# A nanobody against the flagellar protein FliT

The target was FliT from Aneurinibacillus, possibly a single domain of it: MTEEWTNQKEKLFVEFKKQTLIQLSAVREEDTWRFSQSVAACAQLIAQINQLEVQDLDGYKNTLQQIGQDIVNMRTEISNLLPAWHEKVRRKMLQEQTSRKVKNVYEEEEYIPPIFMDKRK

The starting binder was this nanobody: QVQLVESGGGSVQAGGSLRLSCAASGTTSRIRILGWFRQAPGKEREGVAALSRVFGITYYADSVKGRFTVSLDNAKNTVYLQMNSLKPEDTALYYCAASRRILGDYPDPGFYDYWGQGTQVTVSA

Here is the predicted structure of the unmutated complex.
Amino acid sequence: MTEEWTNQKEKLFVEFKKQTLIQLSAVREEDTWRFSQSVAACAQLIAQINQLEVQDLDGYKNTLQQIGQDIVNMRTEISNLLPAWHEKVRRKMLQEQTSRKVKNVYEEEEYIPPIFMDKRK
Amino acid sequence: QVQLVESGGGSVQAGGSLRLSCAASGTTSRIRILGWFRQAPGKEREGVAALSRVFGITYYADSVKGRFTVSLDNAKNTVYLQMNSLKPEDTALYYCAASRRILGDYPDPGFYDYWGQGTQVTVSA
């Protein structure tokens, strides 16, 4: 029971690192779909890790330190790259809106729902 | 709720050392990251150091690496900032901050849920 429980906790942190690496790769490749999937996966893993009590992690301090440092380094790089990618996407949307306005002079107007951002993170 | 109280500020000459303390009280079992920020007059608040209670990792701003050390005494719910080789540019009001999240952008003030009142550190040439 203790060894199995211990292995399950380590698997959560290992998977969190893997999904963070996928997220970094998606940002570097500007892959919107993979980015979206990896954000959702990380959110689910964060929710599970948030249920862990801090004292229950004492037996894994060295292992968790390396995993945690790798995740922090990757998330720092993601944070550094995202503004440029977000601006690139914003500019493309403005260009497409301009093209769509010219097209709409000759076609029926369509409602385009606003893009929603997750404000809770 | 959580309250954070800093202490240990003061005046020292360049090259000196100070140790800041931040005592946390209240529902501290929800606190997963503890950080130190500083703000000099006319400047923006900047992240100095942070410690994760979950991963046991530390973060340091480039300007303080090798000189400052953050540590935690879980039994006292107290985080420390040991500041060595102090420079005049380290002069600032130092804040303790705490977050309930397990990860985030450690130097971002918006990541932190609770703040102390600050303690003044003055380093003279």
């Amino acid at each position: 029971m203790t060894e199995e429980w211990t292995n399950q906790k380590e698997k959560l942190f290992v998977e969190f690192k893997k999904q963070t690496l996928i997220q970094l790769s998606a940002v570097r490749e500007e892959d919107t779909w993979r980015f979206s999937q990896s954000v959702a996966a990380c959110a689910q893993l964060i929710a599970q890790i948030n249920q862990l009590e801090v004292q229950d992690l004492d037996g894994y301090k060295n292992t968790l330190q390396q995993i945690g440092q790798d995740i922090v380094n990757m998330r720092t790089e993601i944070s550094n790259l995202l503004p440029a990618w977000h601006e690139k996407v914003r500019r493309k949307m403005l260009q497409e809106q301009t093209s769509r306005k010219v097209k709409n002079v000759y076609e029926e107007e369509e409602y385009i729902p606003p893009i929603f951002m997750d404000k809770r993170k | 709720q959580v309250q954070l109280v800093e202490s240990g500020g003061g005046s020292v000459q360049a090259g000196g050392s100070l140790r800041l303390s931040c005592a946390a009280s209240g529902t501290t079992s929800r606190i997963r990251i503890l950080g130190w920020f500083r703000q000099a007059p006319g400047k923006e608040r900047e992240g100095v150091a942070a410690l994760s209670r979950v991963f046991g990792i530390t973060y340091y701003a480039d300007s303080v690496k090798g000189r400052f050390t953050v540590s935690l005494d879980n039994a006292k719910n107290t985080v420390y900032l040991q500041m060595n080789s102090l420079k005049p540019e380290d002069t600032a009001l130092y804040y303790c901050a705490a977050s309930r999240r397990i990860l985030g952008d450690y130097p971002d003030p918006g990541f932190y849920d609770y703040w102390g009142q600050g303690t003044q550190v003055t380093v003279s040439a």

The site was largely helical, with hydrophobic target residues such as F13, F16, I46, I49 and L64 alongside polar N50, Q65, Q69 and R75. The nanobody met it mainly through CDR2 and CDR3, with a hydrogen bond from CDR1. Numbering is sequential along each chain and follows no antibody scheme. Every structure and outcome here was computed, and none was measured.

1. F55A/L103R was predicted to be strongly deleterious relative to the starting design. In the binder, F55 of CDR2 had rested against target F13, L64 and G68, and L103 of CDR3 against target F16. The variant could not be placed reliably. Shrinking one hydrophobic side chain and charging another probably removed useful packing, though their effects could not be separated. The starting design remained the running best.

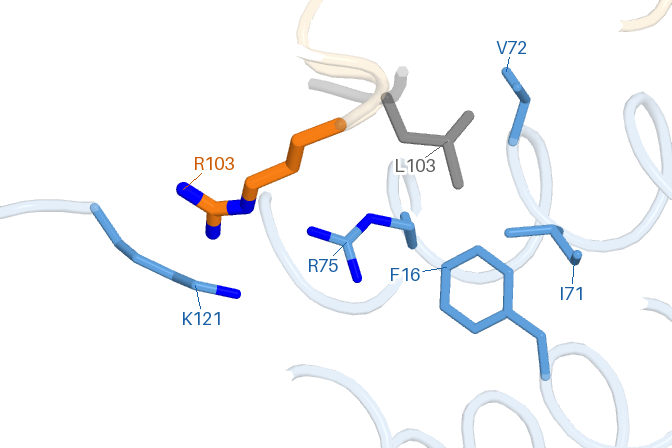
L103R laid onto the earlier pose, with the old side chain gray, the new one orange, and target residues including F16, I71 and R75 blue. Dashes in these pictures mark polar contacts in a single prediction; the text counts only contacts that most of the models share.

2. F55D/R101I came out as neutral in silico and was not kept. Binder position 55 traded its hydrophobic contacts for a salt bridge to target K9, while position 101 in CDR3, previously without a steady partner, met target N50. The nanobody shifted, gaining contacts with target Q69, V72 and N80 and losing others with target F13 and V54. These exchanges may have offset one another.

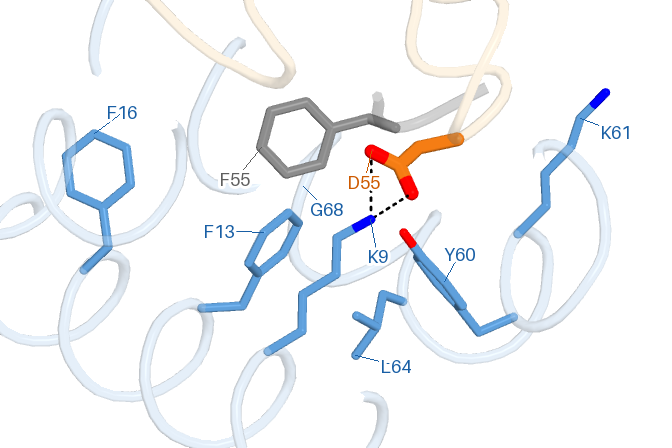
F55D with target residues including K9, F13 and L64.

3. R101N/L103Y outperformed the running best in silico and replaced it. In CDR3, N101 formed a hydrogen bond to target N50, as did the backbone of binder I102. Y103 kept the contact with target F16 and also reached R75, plausibly because an aromatic ring can lie against both a phenyl ring and an arginine. Neither mutation could take the credit alone.

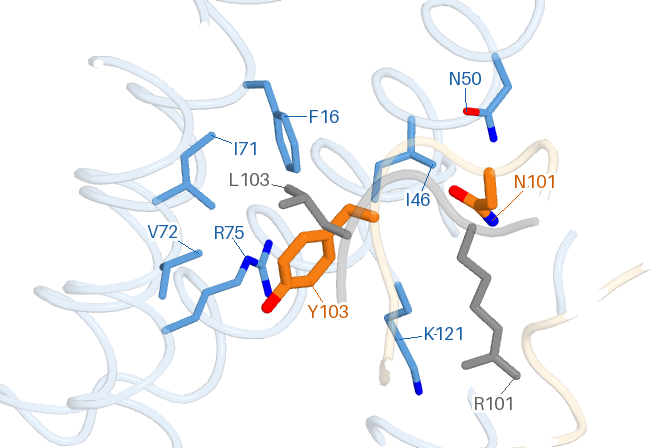
R101N/L103Y with target residues including F16, N50 and R75.

4. Y103F was computed to be unfavorable, so tyrosine stayed. The new ring still touched target F16 and R75 and added I71, although neighboring binder I102 lost target I46. Tyrosine's hydroxyl may have suited a ring reaching toward the charged R75, but the contacts gave no clear explanation.

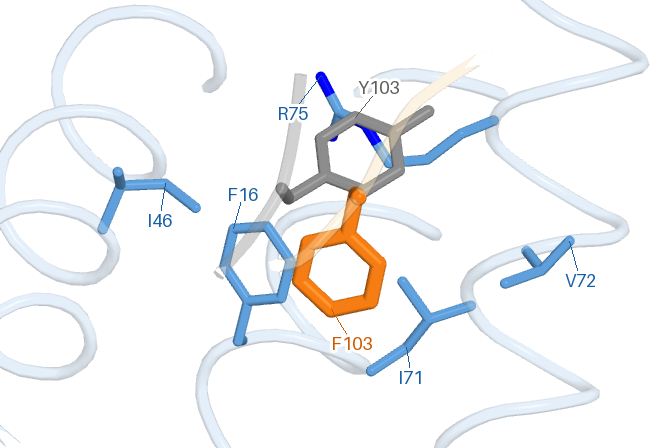
Y103F with target F16, I46, I71, V72 and R75.

5. R30N/R53S underperformed in silico and was dropped. R30 in CDR1 had made a salt bridge to target E53 and a hydrogen bond to the backbone of target Q51, while R53 in CDR2 had leaned on target V54. No dependable pose emerged. The shorter, uncharged side chains perhaps could not maintain these contacts.

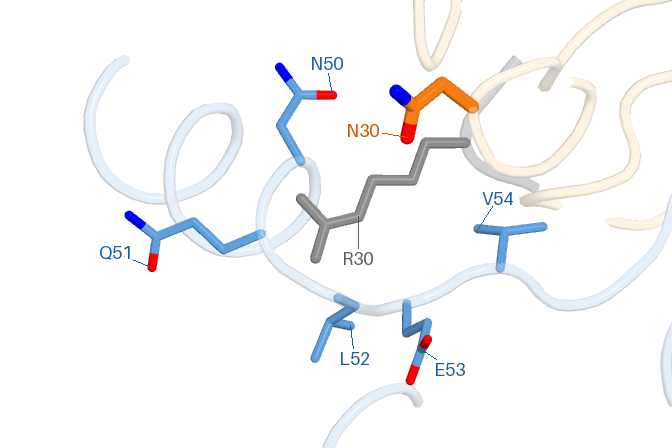
R30N with the target stretch from N50 to V54.

6. For F55I/I57Q, the prediction was strongly deleterious, and the running best stood. These CDR2 residues had covered target F13, L64, G68 and V72, and the variant had no trustworthy placement. Isoleucine branches close to the backbone and may have fitted poorly at 55, or polar glutamine may have been a poor partner for target V72.

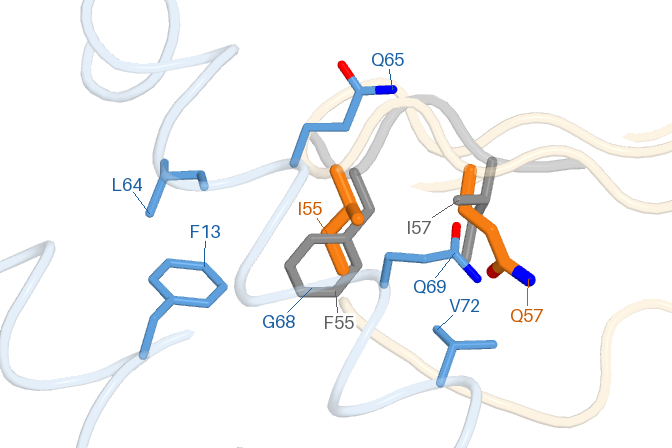
F55I/I57Q with target residues including F13, L64, G68 and V72.

7. I102E/Y103F was computed to be unfavorable and was discarded. Binder I102 had nestled against target I46 and I49, and Y103 against target F16 and R75. The new arrangement was uncertain. A carboxylate would probably be costly beside those isoleucines, but Y103F had already underperformed alone, so the glutamate's share was unknown.

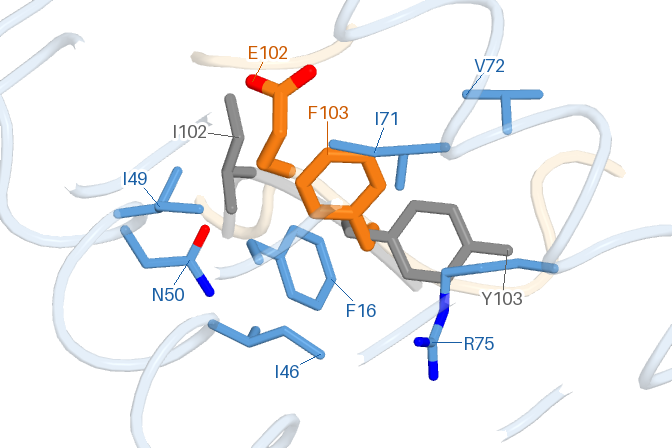
I102E/Y103F with target residues including F16, I46, I49 and R75.

8. R32A/F55L was predicted to be beneficial and became the running best. In CDR1, A32 gave up the arginine's hydrogen bonds to the target backbone at N50 and L52. Binder L55 retained target F13 and L64 but lost G68. The nanobody moved, shedding further CDR1 bonds while CDR2 gained contacts with target V54, Q65 and Q69. The smaller side chains may have let CDR2 settle better, though neither was tested alone.

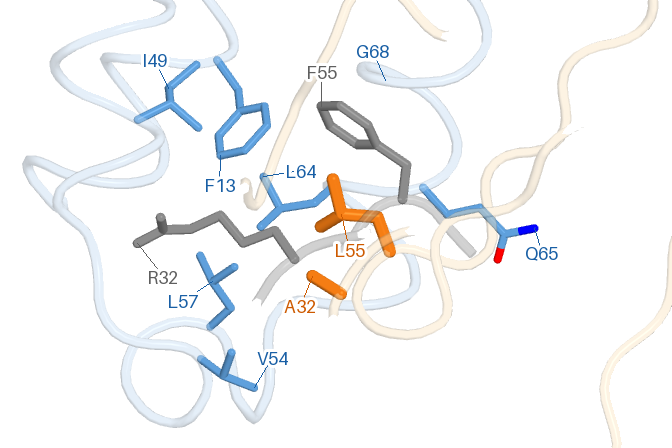
R32A/F55L with target residues including F13, I49, L64 and G68.

9. I57R/F111E underperformed by a wide margin in silico and was set aside. I57 in CDR2 had lain along target G68, Q69 and V72, whereas F111 in CDR3 had only grazed target I46. The variant could not be positioned with confidence. Arginine may have spoiled the fit against the helix, or losing phenylalanine may have unsettled CDR3.

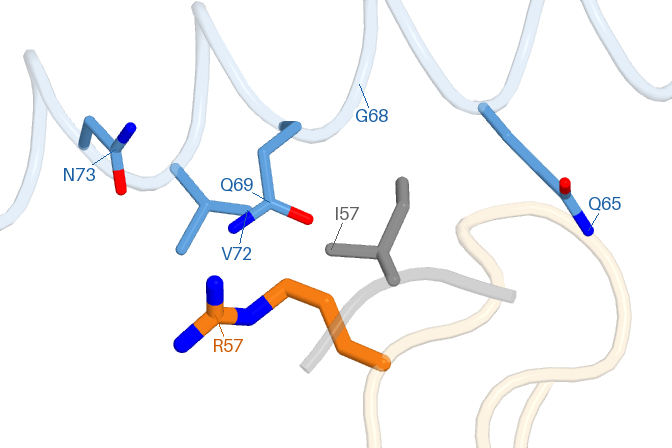
I57R with target Q65, G68, Q69, V72 and N73.

10. I57K/I102F was computed to be highly unfavorable, leaving the running best unchanged. Binder K57 hydrogen-bonded to target Q69 but lost G68 and V72. Where binder I102 had touched target I49 and L57, F102 reached F13, F16, I46 and I49. The pose changed, and binder Y103 lost target F16 and I46. The larger ring may have displaced its neighbor, although lysine could also have been responsible for the decline.

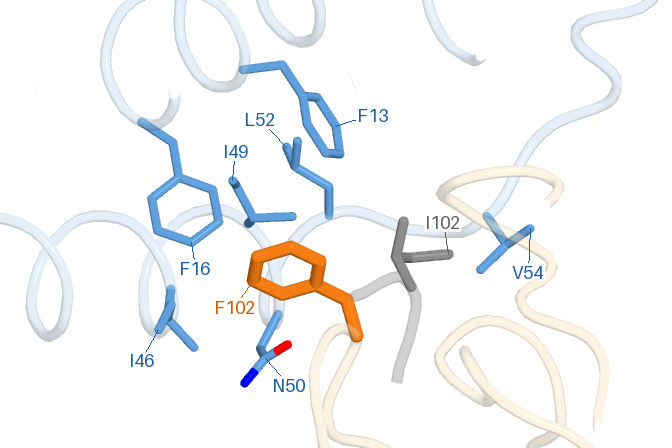
I102F with target residues including F13, F16, I46 and I49.

11. G56E was predicted to be deleterious, and glycine was retained. This CDR2 position kept its backbone hydrogen bond to target Q65 and gained a salt bridge to target K61, so the contacts did not explain the result. Possibly the loop depended on glycine's backbone freedom.

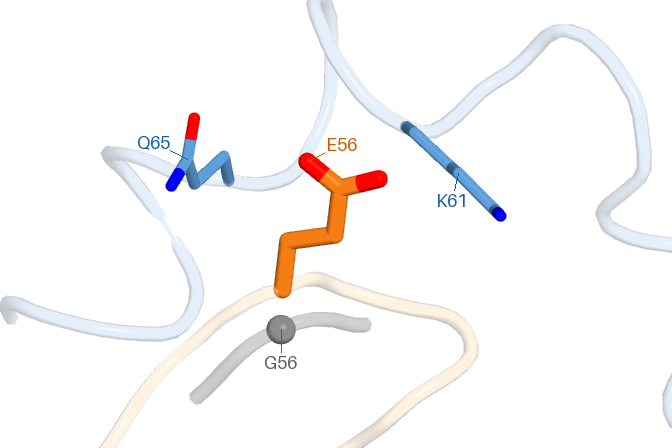
G56E with target K61 and Q65.

12. D105Y underperformed severely in silico and was not carried forward. D105 in CDR3 had formed a salt bridge with target R75, which the tyrosine merely brushed. Since this mutation came alone, the lost charge pair was the likeliest cause.

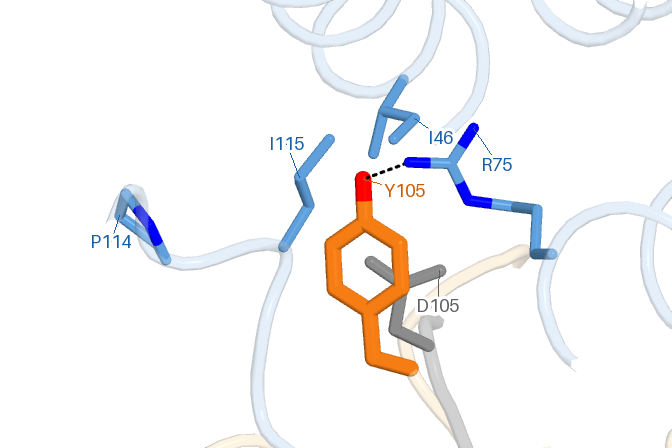
D105Y with target I46, R75, P114 and I115.

13. N101R, a return to the starting residue, was computed to be favorable and gave the new running best. Binder position 101 lay against target N50 both before and after, but the nanobody repositioned. Binder L55 gained target G68, I102 reached target F13, and Y103 hydrogen-bonded to target R75, while contacts with target Q65 and Q69 were lost. The benefit seemed to come from this rearrangement. It also hinted that tyrosine had driven the gain in trial 3, albeit in a different background.

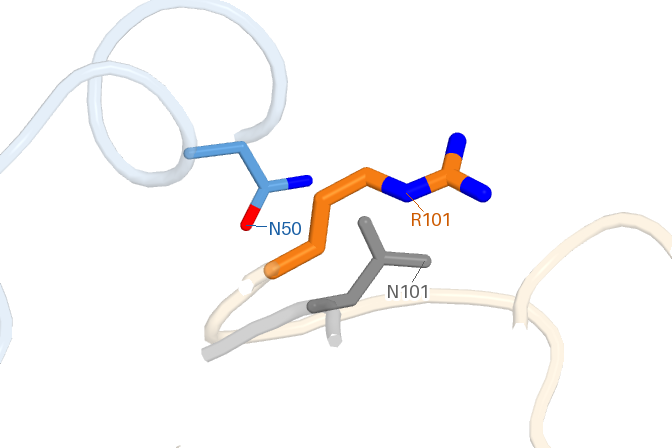
N101R with target N50.

14. R30S/Y103L was predicted to be neutral, so the running best held. Binder position 30 only skimmed the target with either side chain. L103 lost the hydrogen bond to target R75 but kept F16, I46 and the backbone bond to N50, and added target I49 and I115. Extra hydrophobic contact may have compensated for the lost polar one.

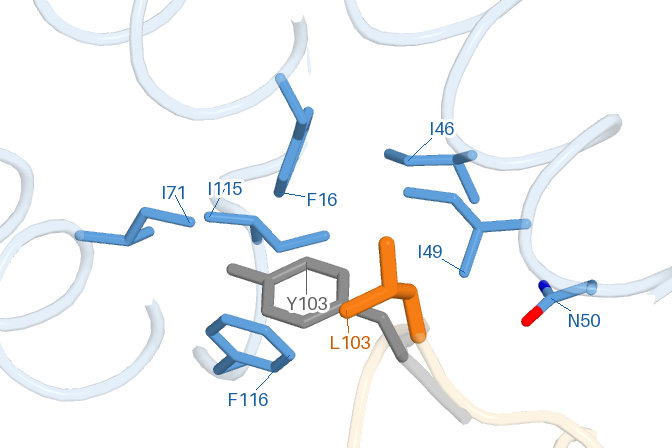
Y103L with target residues including F16, I46, I49 and I115.

15. R30S/D108A was neutral in silico and was not adopted. Binder S30, like the arginine, made only glancing contact near target V54 and Q55, and position 108 in CDR3 had no consistent partner before or after. Both apparently contributed little in this pose.

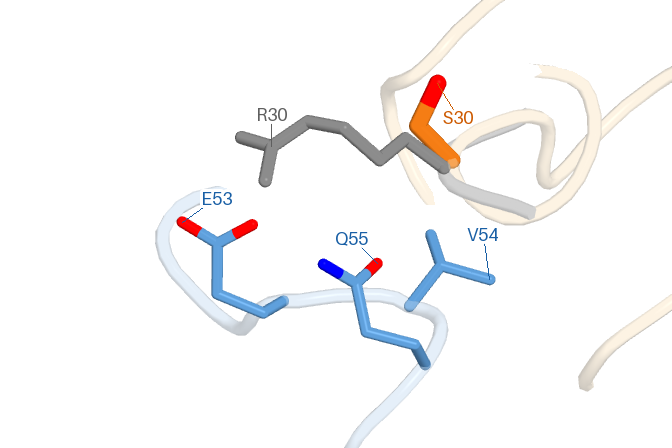
R30S with target E53, V54 and Q55.

The overall best came from trial 13. It carried R32A/F55L/L103Y and far outperformed the start in silico, with moderate confidence in its modelled interface.

Its sequence was: QVQLVESGGGSVQAGGSLRLSCAASGTTSRIAILGWFRQAPGKEREGVAALSRVLGITYYADSVKGRFTVSLDNAKNTVYLQMNSLKPEDTALYYCAASRRIYGDYPDPGFYDYWGQGTQVTVSA

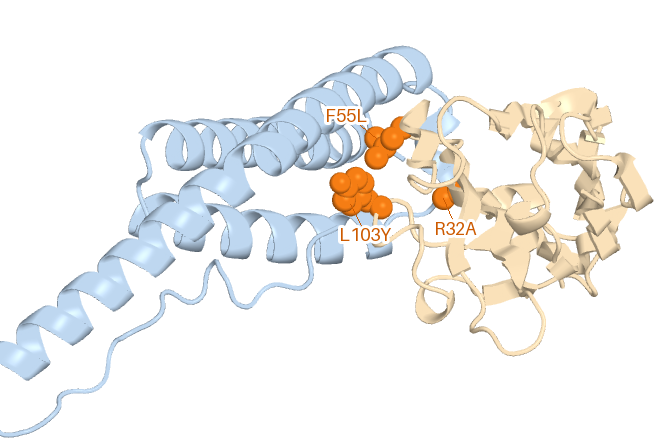
The final complex, with the target pale blue, the binder pale orange, and side chains differing from the start as orange spheres.

So what did this target want from a binder? The predictions favored hydrophobic side chains from CDR2 and CDR3: leucine at 55 against target F13, L64 and G68, isoleucine at 57 against target G68 and V72, and isoleucine at 102 against target F13, I49 and L52. At binder 103, tyrosine covered target F16 and I46 and bonded to R75. Leucine appeared tolerable there, while phenylalanine fell short.

Around that core, they favored binder G56, R101 beside target N50, backbone hydrogen bonds from CDR3 to that same asparagine, and especially D105 paired with target R75. The clearest things to avoid were breaking that charge pair and putting glutamate at 56. Polar or charged residues at 57, glutamate or phenylalanine at 102, and arginine at 103 also looked risky, though each was seen only alongside another mutation.